Student: Which surface of the target, an anti-sigma factor antagonist from Planctomycetia, does this nanobody cover?

Target: MQVNVEQFGDVAVARVEADYLDASNEEDLRRELAPTLASFRKIVLDLGRIQFMDSRGCGVILSCLKQLAGAGGDLKLCRPTPPVRSVFTMIRLHKICEILDTAEEAVRAFQTGT

Starting nanobody: QVQLVESGGGLVQSGDSLRLSCTASGRISDFNGVGWYRQAPGKRRELVADIDIGLPPRYADSVKGRFTISRDNTKDTVYLQMNSLKPEDTAVYYCNAYNLFLDEDYWGKGTQVTVSS

Backbone model:
């Protein structure tokens, strides 16, 4: 699994280059995100390629959010596909994490404090 | 701590059926994902089937149409019905349960399934 990170000021946009996120690769994602979590307090996770996600995939997202919140930062998500959005609705992720349609919106949300 | 105990394994002939059971010491309904994995000697553990977060059951391609996963929350048990067994299904079968909000995995000790030709 590859994660492509682009920097926009103090915001990192991490694009997950995988078609699914589940028990088979969630540890790989944790490993790939670790340097970004160590270096940035404002992270956008771009999920636009993911067509399937289960509770293990959601666990990575919640772990990242918990780590960033503990460091005074935040996690925003962008570009969830319809099946991934359905999973996020089932766990009510939108109550604790901002989910946006594009990476640009997510970066702007960090810059405006919204 | 939650413990998972598998049962129902054994030695069978090709074409036979087995039903595996996995009973949790706590409430199985507290877990967002439950499933079965298997590991043959010298191979990596692979997903066989799971039920996760309200999603339809998911199956490995090698078992689709032959295996059925189900859960009974009143008995805190997950089942794997294995029909039309083949020698290549020979493995140790492990029950798994995942708590999303605690980010915790629980694994059983496994039950051996051996399918002779």
């Amino acid at each position: 699994m590859q994660v492509n990170v682009e920097q926009f000021g103090d915001v990192a946009v991490a694009r997950v280059e995988a078609d699914y996120l589940d028990a088979s690769n969630e540890e790989d994602l944790r490993r790939e995100l670790a340097p970004t979590l160590a270096s940035f307090r404002k992270i956008v996770l771009d999920l636009g390629r993911i067509q399937f996600m289960d509770s293990r995939g959601c666990g990575v997202i919640l772990s990242c959010l918990k780590q960033l919140a503990g460091a005074g930062g935040d996690l925003k998500l962008c570009r969830p596909t319809p099946p991934v959005r359905s999973v996020f609705t089932m766990i009510r992720l939108h109550k604790i994490c901002e989910i946006l349609d594009t990476a640009e919106e997510a970066v702007r949300a960090f810059q405006t404090g919204t | 701590q939650v413990q998972l105990v598998e049962s129902g394994g054994g030695l069978v002939q090709s074409g036979d059926s087995l039903r595996l059971s996995c009973t949790a010491s706590g409430r199985i309904s507290d877990f967002n994902g439950v499933g079965w994995y298997r590991q043959a000697p010298g191979k990596r553990r692979e997903l066989v089937a799971d039920i996760d977060i309200g999603l339809p059951p998911r199956y490995a391609d090698s078992v689709k149409g032959r295996f059925t996963i189900s859960r009974d929350n009143t008995k805190d048990t997950v089942y794997l019905q294995m029909n039309s067994l083949k020698p290549e299904d020979t493995a140790v079968y492990y029950c798994n349960a995942y708590n999303l909000f605690l980010d915790e995995d629980y694994w059983g000790k496994g039950t051996q399934v051996t399918v002779s030709s």

Tutor: It covers a helix bearing both charged and hydrophobic side chains, along with nearby acidic loops. Structures and binding outcomes here are all predictions from modeling, not measurements. Numbering is sequential along each chain, without an antibody scheme. Each variant alters the parent, the best nanobody so far.

Student: What do Gly33Ala and Phe101Leu do?

Tutor: Predicted binding is improved, and this becomes the parent. In CDR1, Ala33 grazes target Ser55 as glycine does. In CDR3, Phe101 rests against target Leu62, while the smaller leucine only brushes it and Lys66. These contacts don't explain the gain.

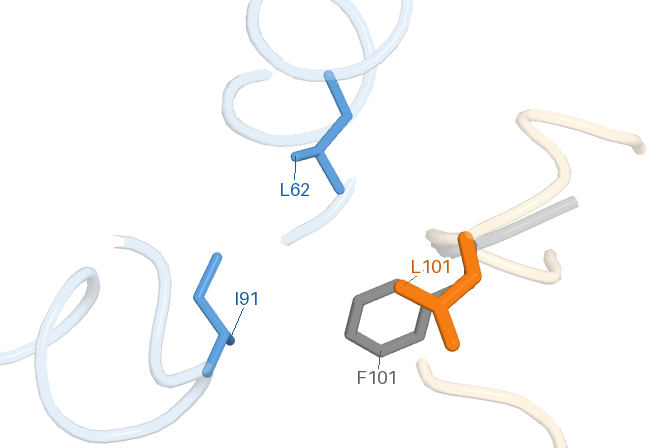
Phe101Leu near target Leu62 and Ile91, with the old side chain gray, the new orange and target residues blue. Throughout, dashed lines are the polar contacts of just the one model drawn; a bond that most other predictions lack is treated as absent in the text.

Student: And Tyr98Phe, Leu100Phe and Leu101Tyr?

Tutor: That variant is predicted to bind worse, so the parent stays. The new CDR3 rings reach target Ser55, Gly59 and Ile91, respectively, but binder Asp103 loses its salt bridge to target Arg30. The added packing may not repay that loss.

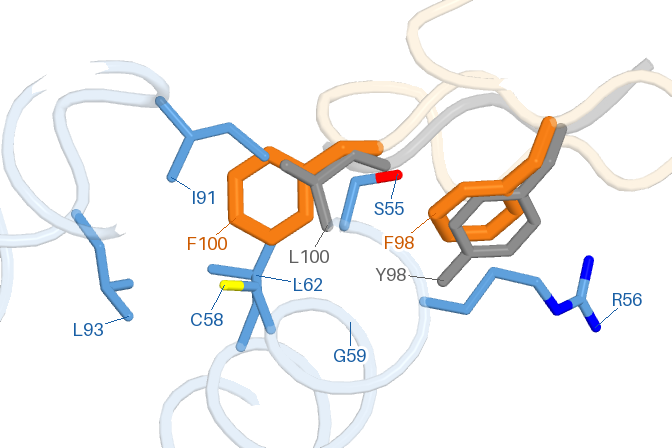
Leu100Phe and Tyr98Phe near target Ser55, Arg56, Gly59 and Leu62.

Student: How about Asp52Tyr, Ile53Val and Leu102Ile?

Tutor: Predicted affinity is far lower, and no reliable binding arrangement emerges. The parent's Asp52, in CDR2, hydrogen-bonds to the side chain and backbone of target Ser55, while the other two positions make little contact. A bulky tyrosine plausibly disrupts those bonds.

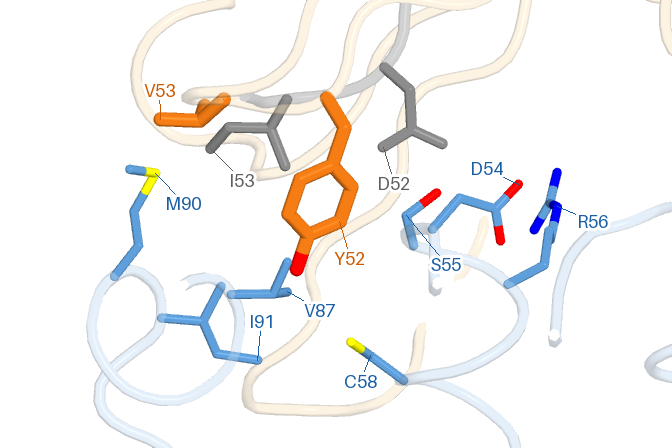
Asp52Tyr and Ile53Val near target Asp54, Ser55 and Met90.

Student: What about Ile53Gly, Leu102Glu and Asp105Ser?

Tutor: Together they are predicted to be helpful, and all carry forward. Positions 53 and 102 give up faint contacts, and 105 loses its salt bridge to target Arg56. However, binder Ala33 now sits against that arginine, and framework Arg45 pairs with target Glu27. The interface may settle more favorably, though no single substitution can take credit.

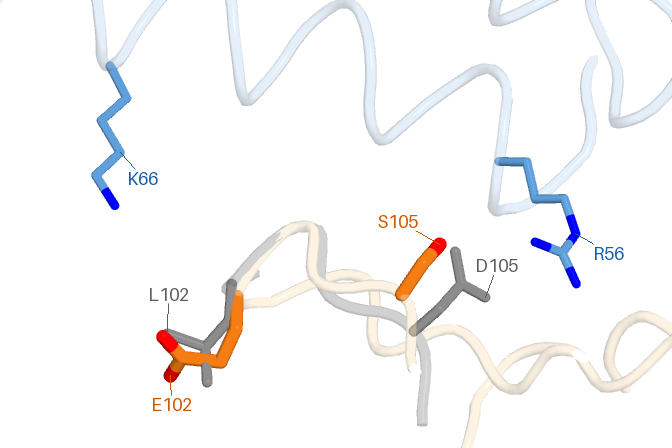
Asp105Ser and Leu102Glu near target Arg56 and Lys66.

Student: What happens with Ala33Asp, Asn96Tyr and Tyr98Ser?

Tutor: Predicted binding is sharply reduced, with no dependable pose. In the parent, all three meet target Arg56: Ala33 and Tyr98 by packing, Asn96 by a hydrogen bond. Replacing them together probably dismantles the arginine's cradle, despite adding an opposite charge.

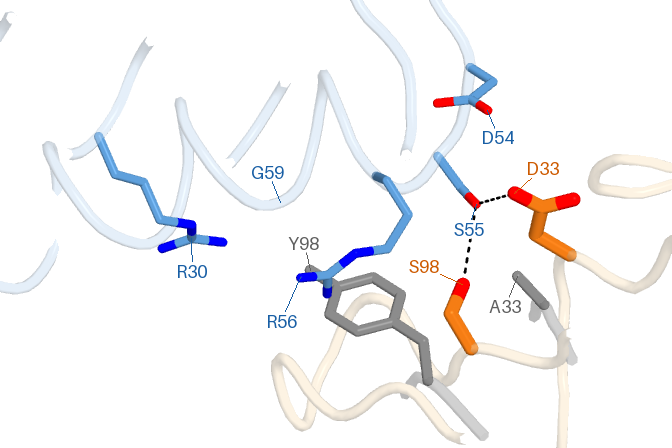
Tyr98Ser and Ala33Asp near target Asp54, Ser55 and Arg56.

Student: And Arg58Phe with Leu100Glu?

Tutor: The pair is predicted to be very harmful, leaving the nanobody's placement uncertain. Phenylalanine cannot replace Arg58's salt bridge to target Asp22, and glutamate would bring charge to where Leu100 meets the target's hydrophobic Cys58 and Leu62.

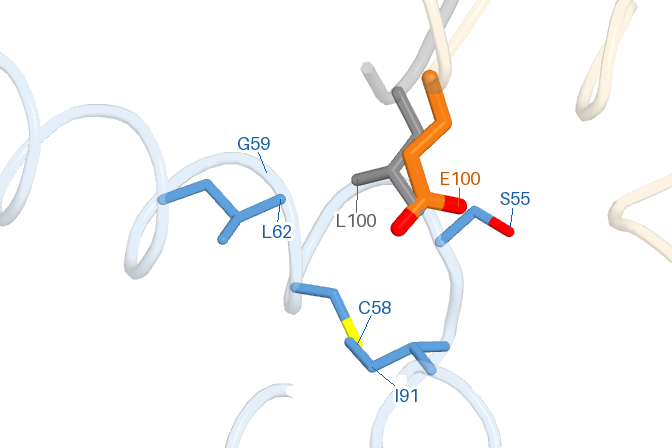
Leu100Glu, overlaid on the parent's pose, near target Cys58 and Leu62.

Student: How do Ala33Lys, Asp50Gln and Tyr98Leu fare?

Tutor: This variant is predicted to bind much worse and has no convincing pose. All three parent residues contact target Arg56, and Asp50, in CDR2, forms a salt bridge with it. Removing that acid while adding lysine likely makes the site inhospitable to a positive charge.

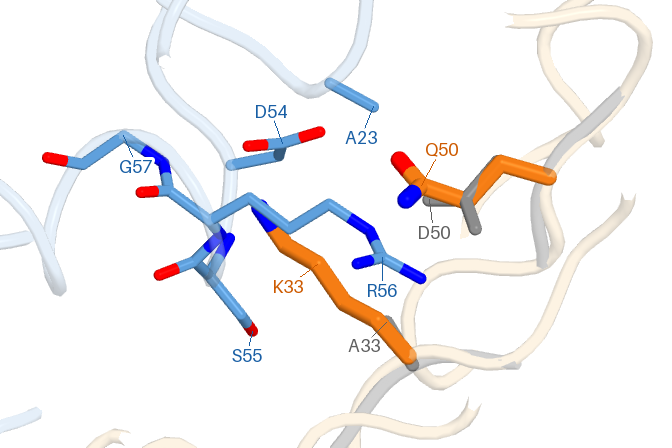
Asp50Gln and Ala33Lys, overlaid on the parent's pose, near target Ala23, Asp54 and Arg56.

Student: What about Ala33Gly, Val34Tyr and Asp50Glu?

Tutor: Predicted affinity is lower. Gly33 loses alanine's packing against target Arg56, and position 34 remains marginal. Glu50 keeps the salt bridge, but the longer acid lies near target Asp22 as well as Asp54, which may add repulsion.

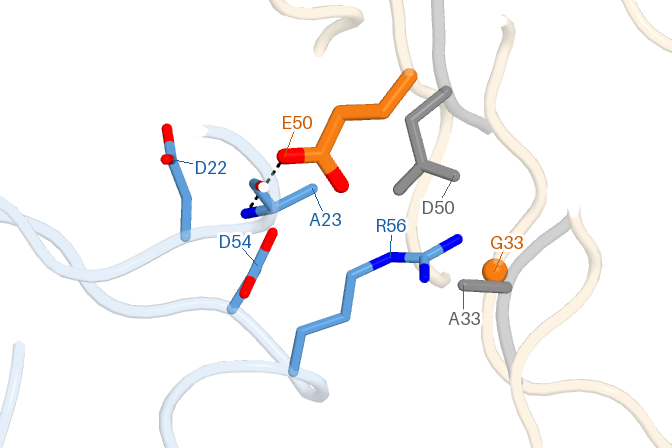
Asp50Glu and Ala33Gly near target Asp22, Ala23, Asp54 and Arg56.

Student: And Leu55Glu, Asn96Gln and Tyr98Asp?

Tutor: They are predicted to be strongly harmful, and the complex is poorly defined. The parent's Leu55 lies against target Phe52 and Asp54, an unpromising place for an acid. The other substitutions alter two partners of target Arg56, so the cause may be shared.

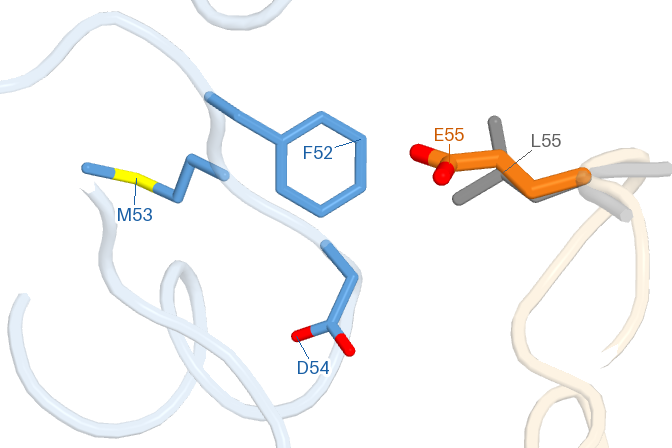
Leu55Glu, overlaid on the parent's pose, near target Phe52 and Asp54.

Student: What comes of Ala33Glu with Ser105Tyr?

Tutor: Predicted binding is greatly reduced, without a trustworthy pose. In the parent, Ala33 fits against target Arg56 and Ser105 skims it. Larger side chains may crowd the arginine, even when one offers a complementary charge.

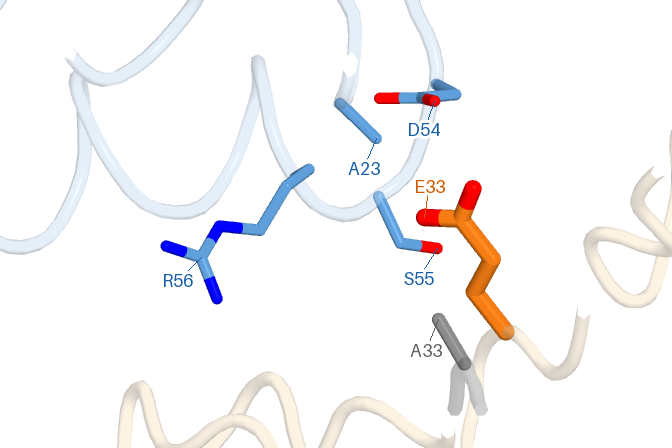
Ala33Glu near target Asp54, Ser55 and Arg56.

Student: And Asp50Glu with Tyr98Ser?

Tutor: Predicted affinity is much lower, and the new contacts are uncertain. Both parent residues hold target Arg56. Since Glu50 keeps its salt bridge in the earlier variant, losing the tyrosine ring may account for the steeper drop here.

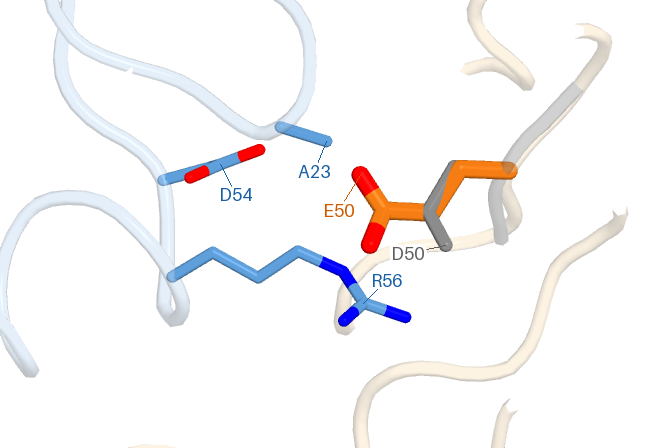
Asp50Glu, overlaid on the parent's pose, near target Ala23, Asp54 and Arg56.

Student: How about Asn32Tyr, Asp52Asn and Leu100Phe?

Tutor: The variant is predicted to bind far worse and cannot be placed reliably. All three parent residues touch target Ser55, Asn32 only faintly. Asparagine may disturb Asp52's hydrogen bonds, or the added rings may crowd the site.

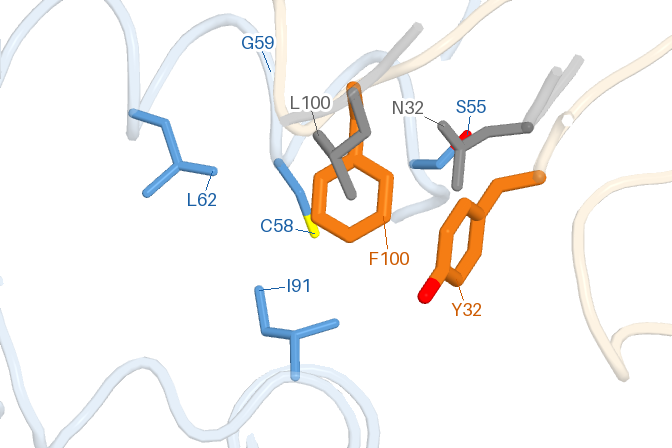
Leu100Phe and Asn32Tyr near target Ser55, Cys58 and Leu62.

Student: What do Gly35Lys and Tyr98Phe do?

Tutor: They are predicted to be very harmful. Gly35 hardly meets the target, whereas lysine forms a salt bridge to target Asp54, and Phe98 retains contact with target Arg56. But binder Ala33 loses its packing on that arginine, and framework Arg45 its bridge to target Glu27. Making room for lysine may shift the interface.

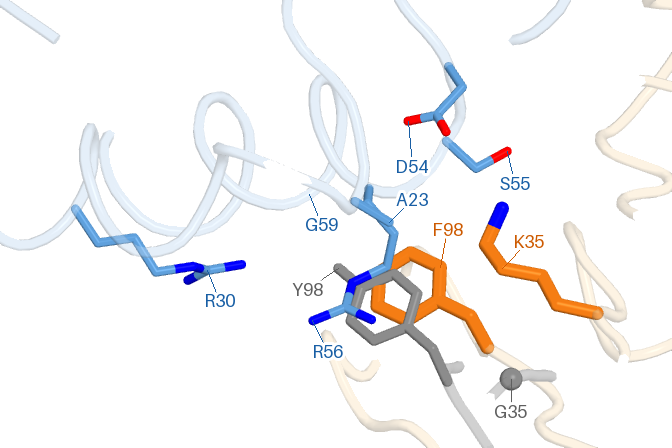
Tyr98Phe and Gly35Lys near target Asp54, Ser55 and Arg56.

Student: And Gly35Lys with Asp50Ser and Ser105Gly?

Tutor: Predicted binding is again greatly reduced. Lys35 gains the same bridge, and the same Ala33 and Arg45 contacts disappear. Ser50 also gives up aspartate's bridge to target Arg56, while position 105 still just grazes it. A new ion pair apparently cannot offset these losses.

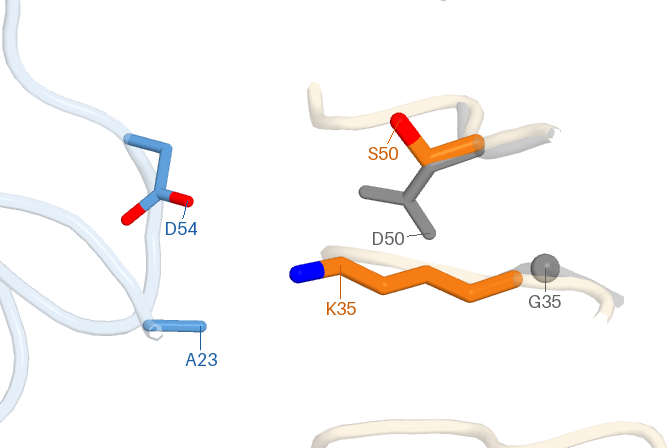
Asp50Ser and Gly35Lys near target Ala23 and Asp54, with the parent overlaid on the variant's pose.

Student: What about Leu55Thr and Tyr98Arg?

Tutor: Predicted affinity is far lower, with no clear docking arrangement. Threonine offers target Phe52 less hydrophobic surface than leucine, and arginine would replace the ring against target Arg56 with a like charge. Either could contribute.

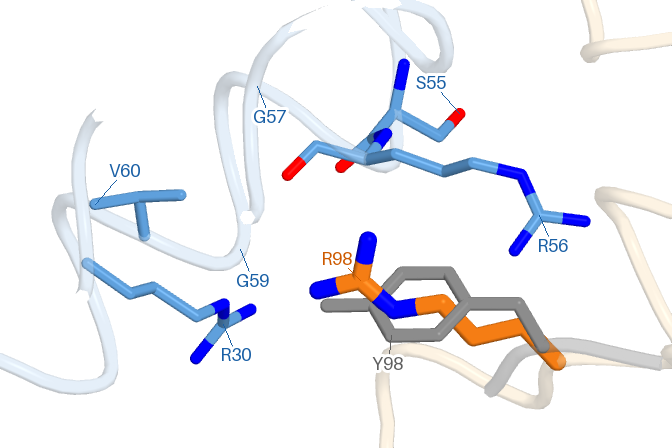
Tyr98Arg, overlaid on the parent's pose, near target Arg30 and Arg56.

Student: How do Arg58Lys and Asn99Leu fare?

Tutor: This variant is predicted to bind better and becomes the parent. Lysine preserves the positive charge and CDR2's salt bridge to target Asp22. Position 99, in CDR3, has no consistent target contact before or after, so the contacts leave the gain unexplained.

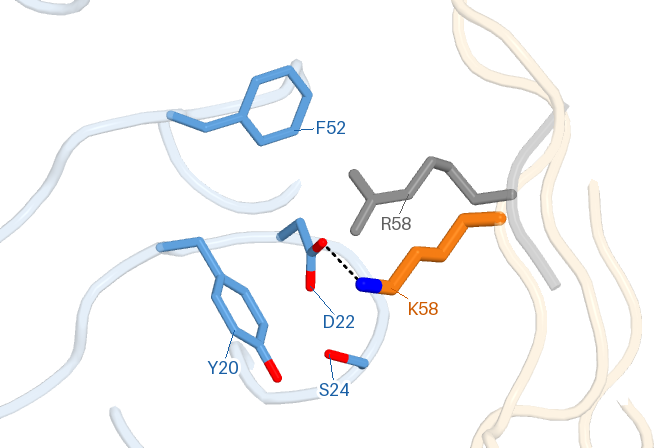
Arg58Lys near target Tyr20, Asp22 and Phe52.

Student: And Tyr98Ile with Leu100Arg?

Tutor: Predicted binding is sharply reduced. Ile98 still meets target Arg56, but framework Tyr37 loses its hydrogen bond and packing there. Arg100 abandons leucine's contacts with target Cys58 and Leu62, probably because a charge suits that hydrophobic patch poorly.

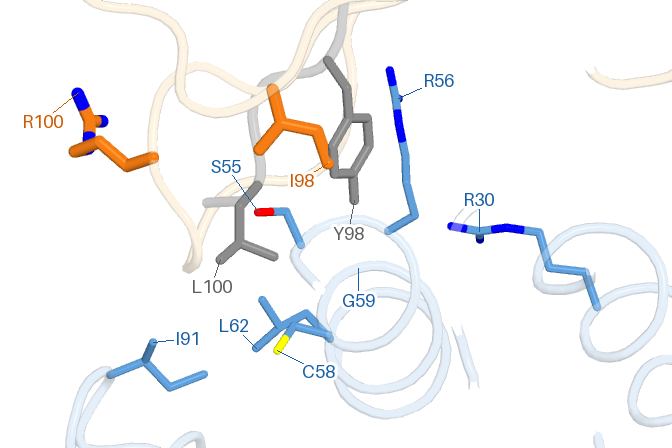
Tyr98Ile and Leu100Arg near target Arg56, Cys58 and Leu62.

Student: Which design is best overall?

Tutor: The one carrying Gly33Ala, Ile53Gly, Arg58Lys, Asn99Leu, Phe101Leu, Leu102Glu and Asp105Ser. It is predicted to bind far better than the starting nanobody, with a confidently modeled interface.

Its sequence: QVQLVESGGGLVQSGDSLRLSCTASGRISDFNAVGWYRQAPGKRRELVADIDGGLPPKYADSVKGRFTISRDNTKDTVYLQMNSLKPEDTAVYYCNAYLLLEDESYWGKGTQVTVSS

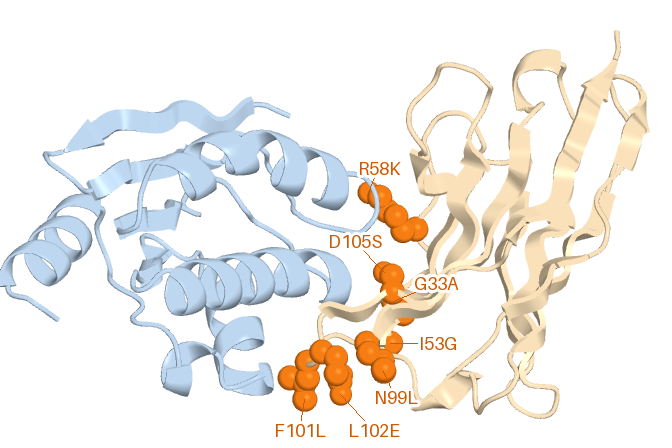
The final complex, with the target pale blue, the binder pale orange and side chains that differ from the start as orange spheres.

Student: So what does this target want from a binder?

Tutor: The predictions favor enclosing target Arg56 with a small Ala33, an acidic Asp50, a hydrogen-bonding Asn96 and the rings of Tyr37 and Tyr98. Around that center, they favor Asp52 hydrogen-bonding to target Ser55, Leu55 against target Phe52, and Leu100 against target Cys58 and Leu62. Salt bridges join binder Lys58, Arg45 and Asp103 to target Asp22, Glu27 and Arg30, respectively.

They disfavor variants with charge at binder positions 33 or 100, lysine at 35, polar residues at 55, or replacements for Asp50, Asp52 or Tyr98. Because the substitutions come in groups, each preference is an inference. The predicted gains all leave that core in place and mostly alter its edges.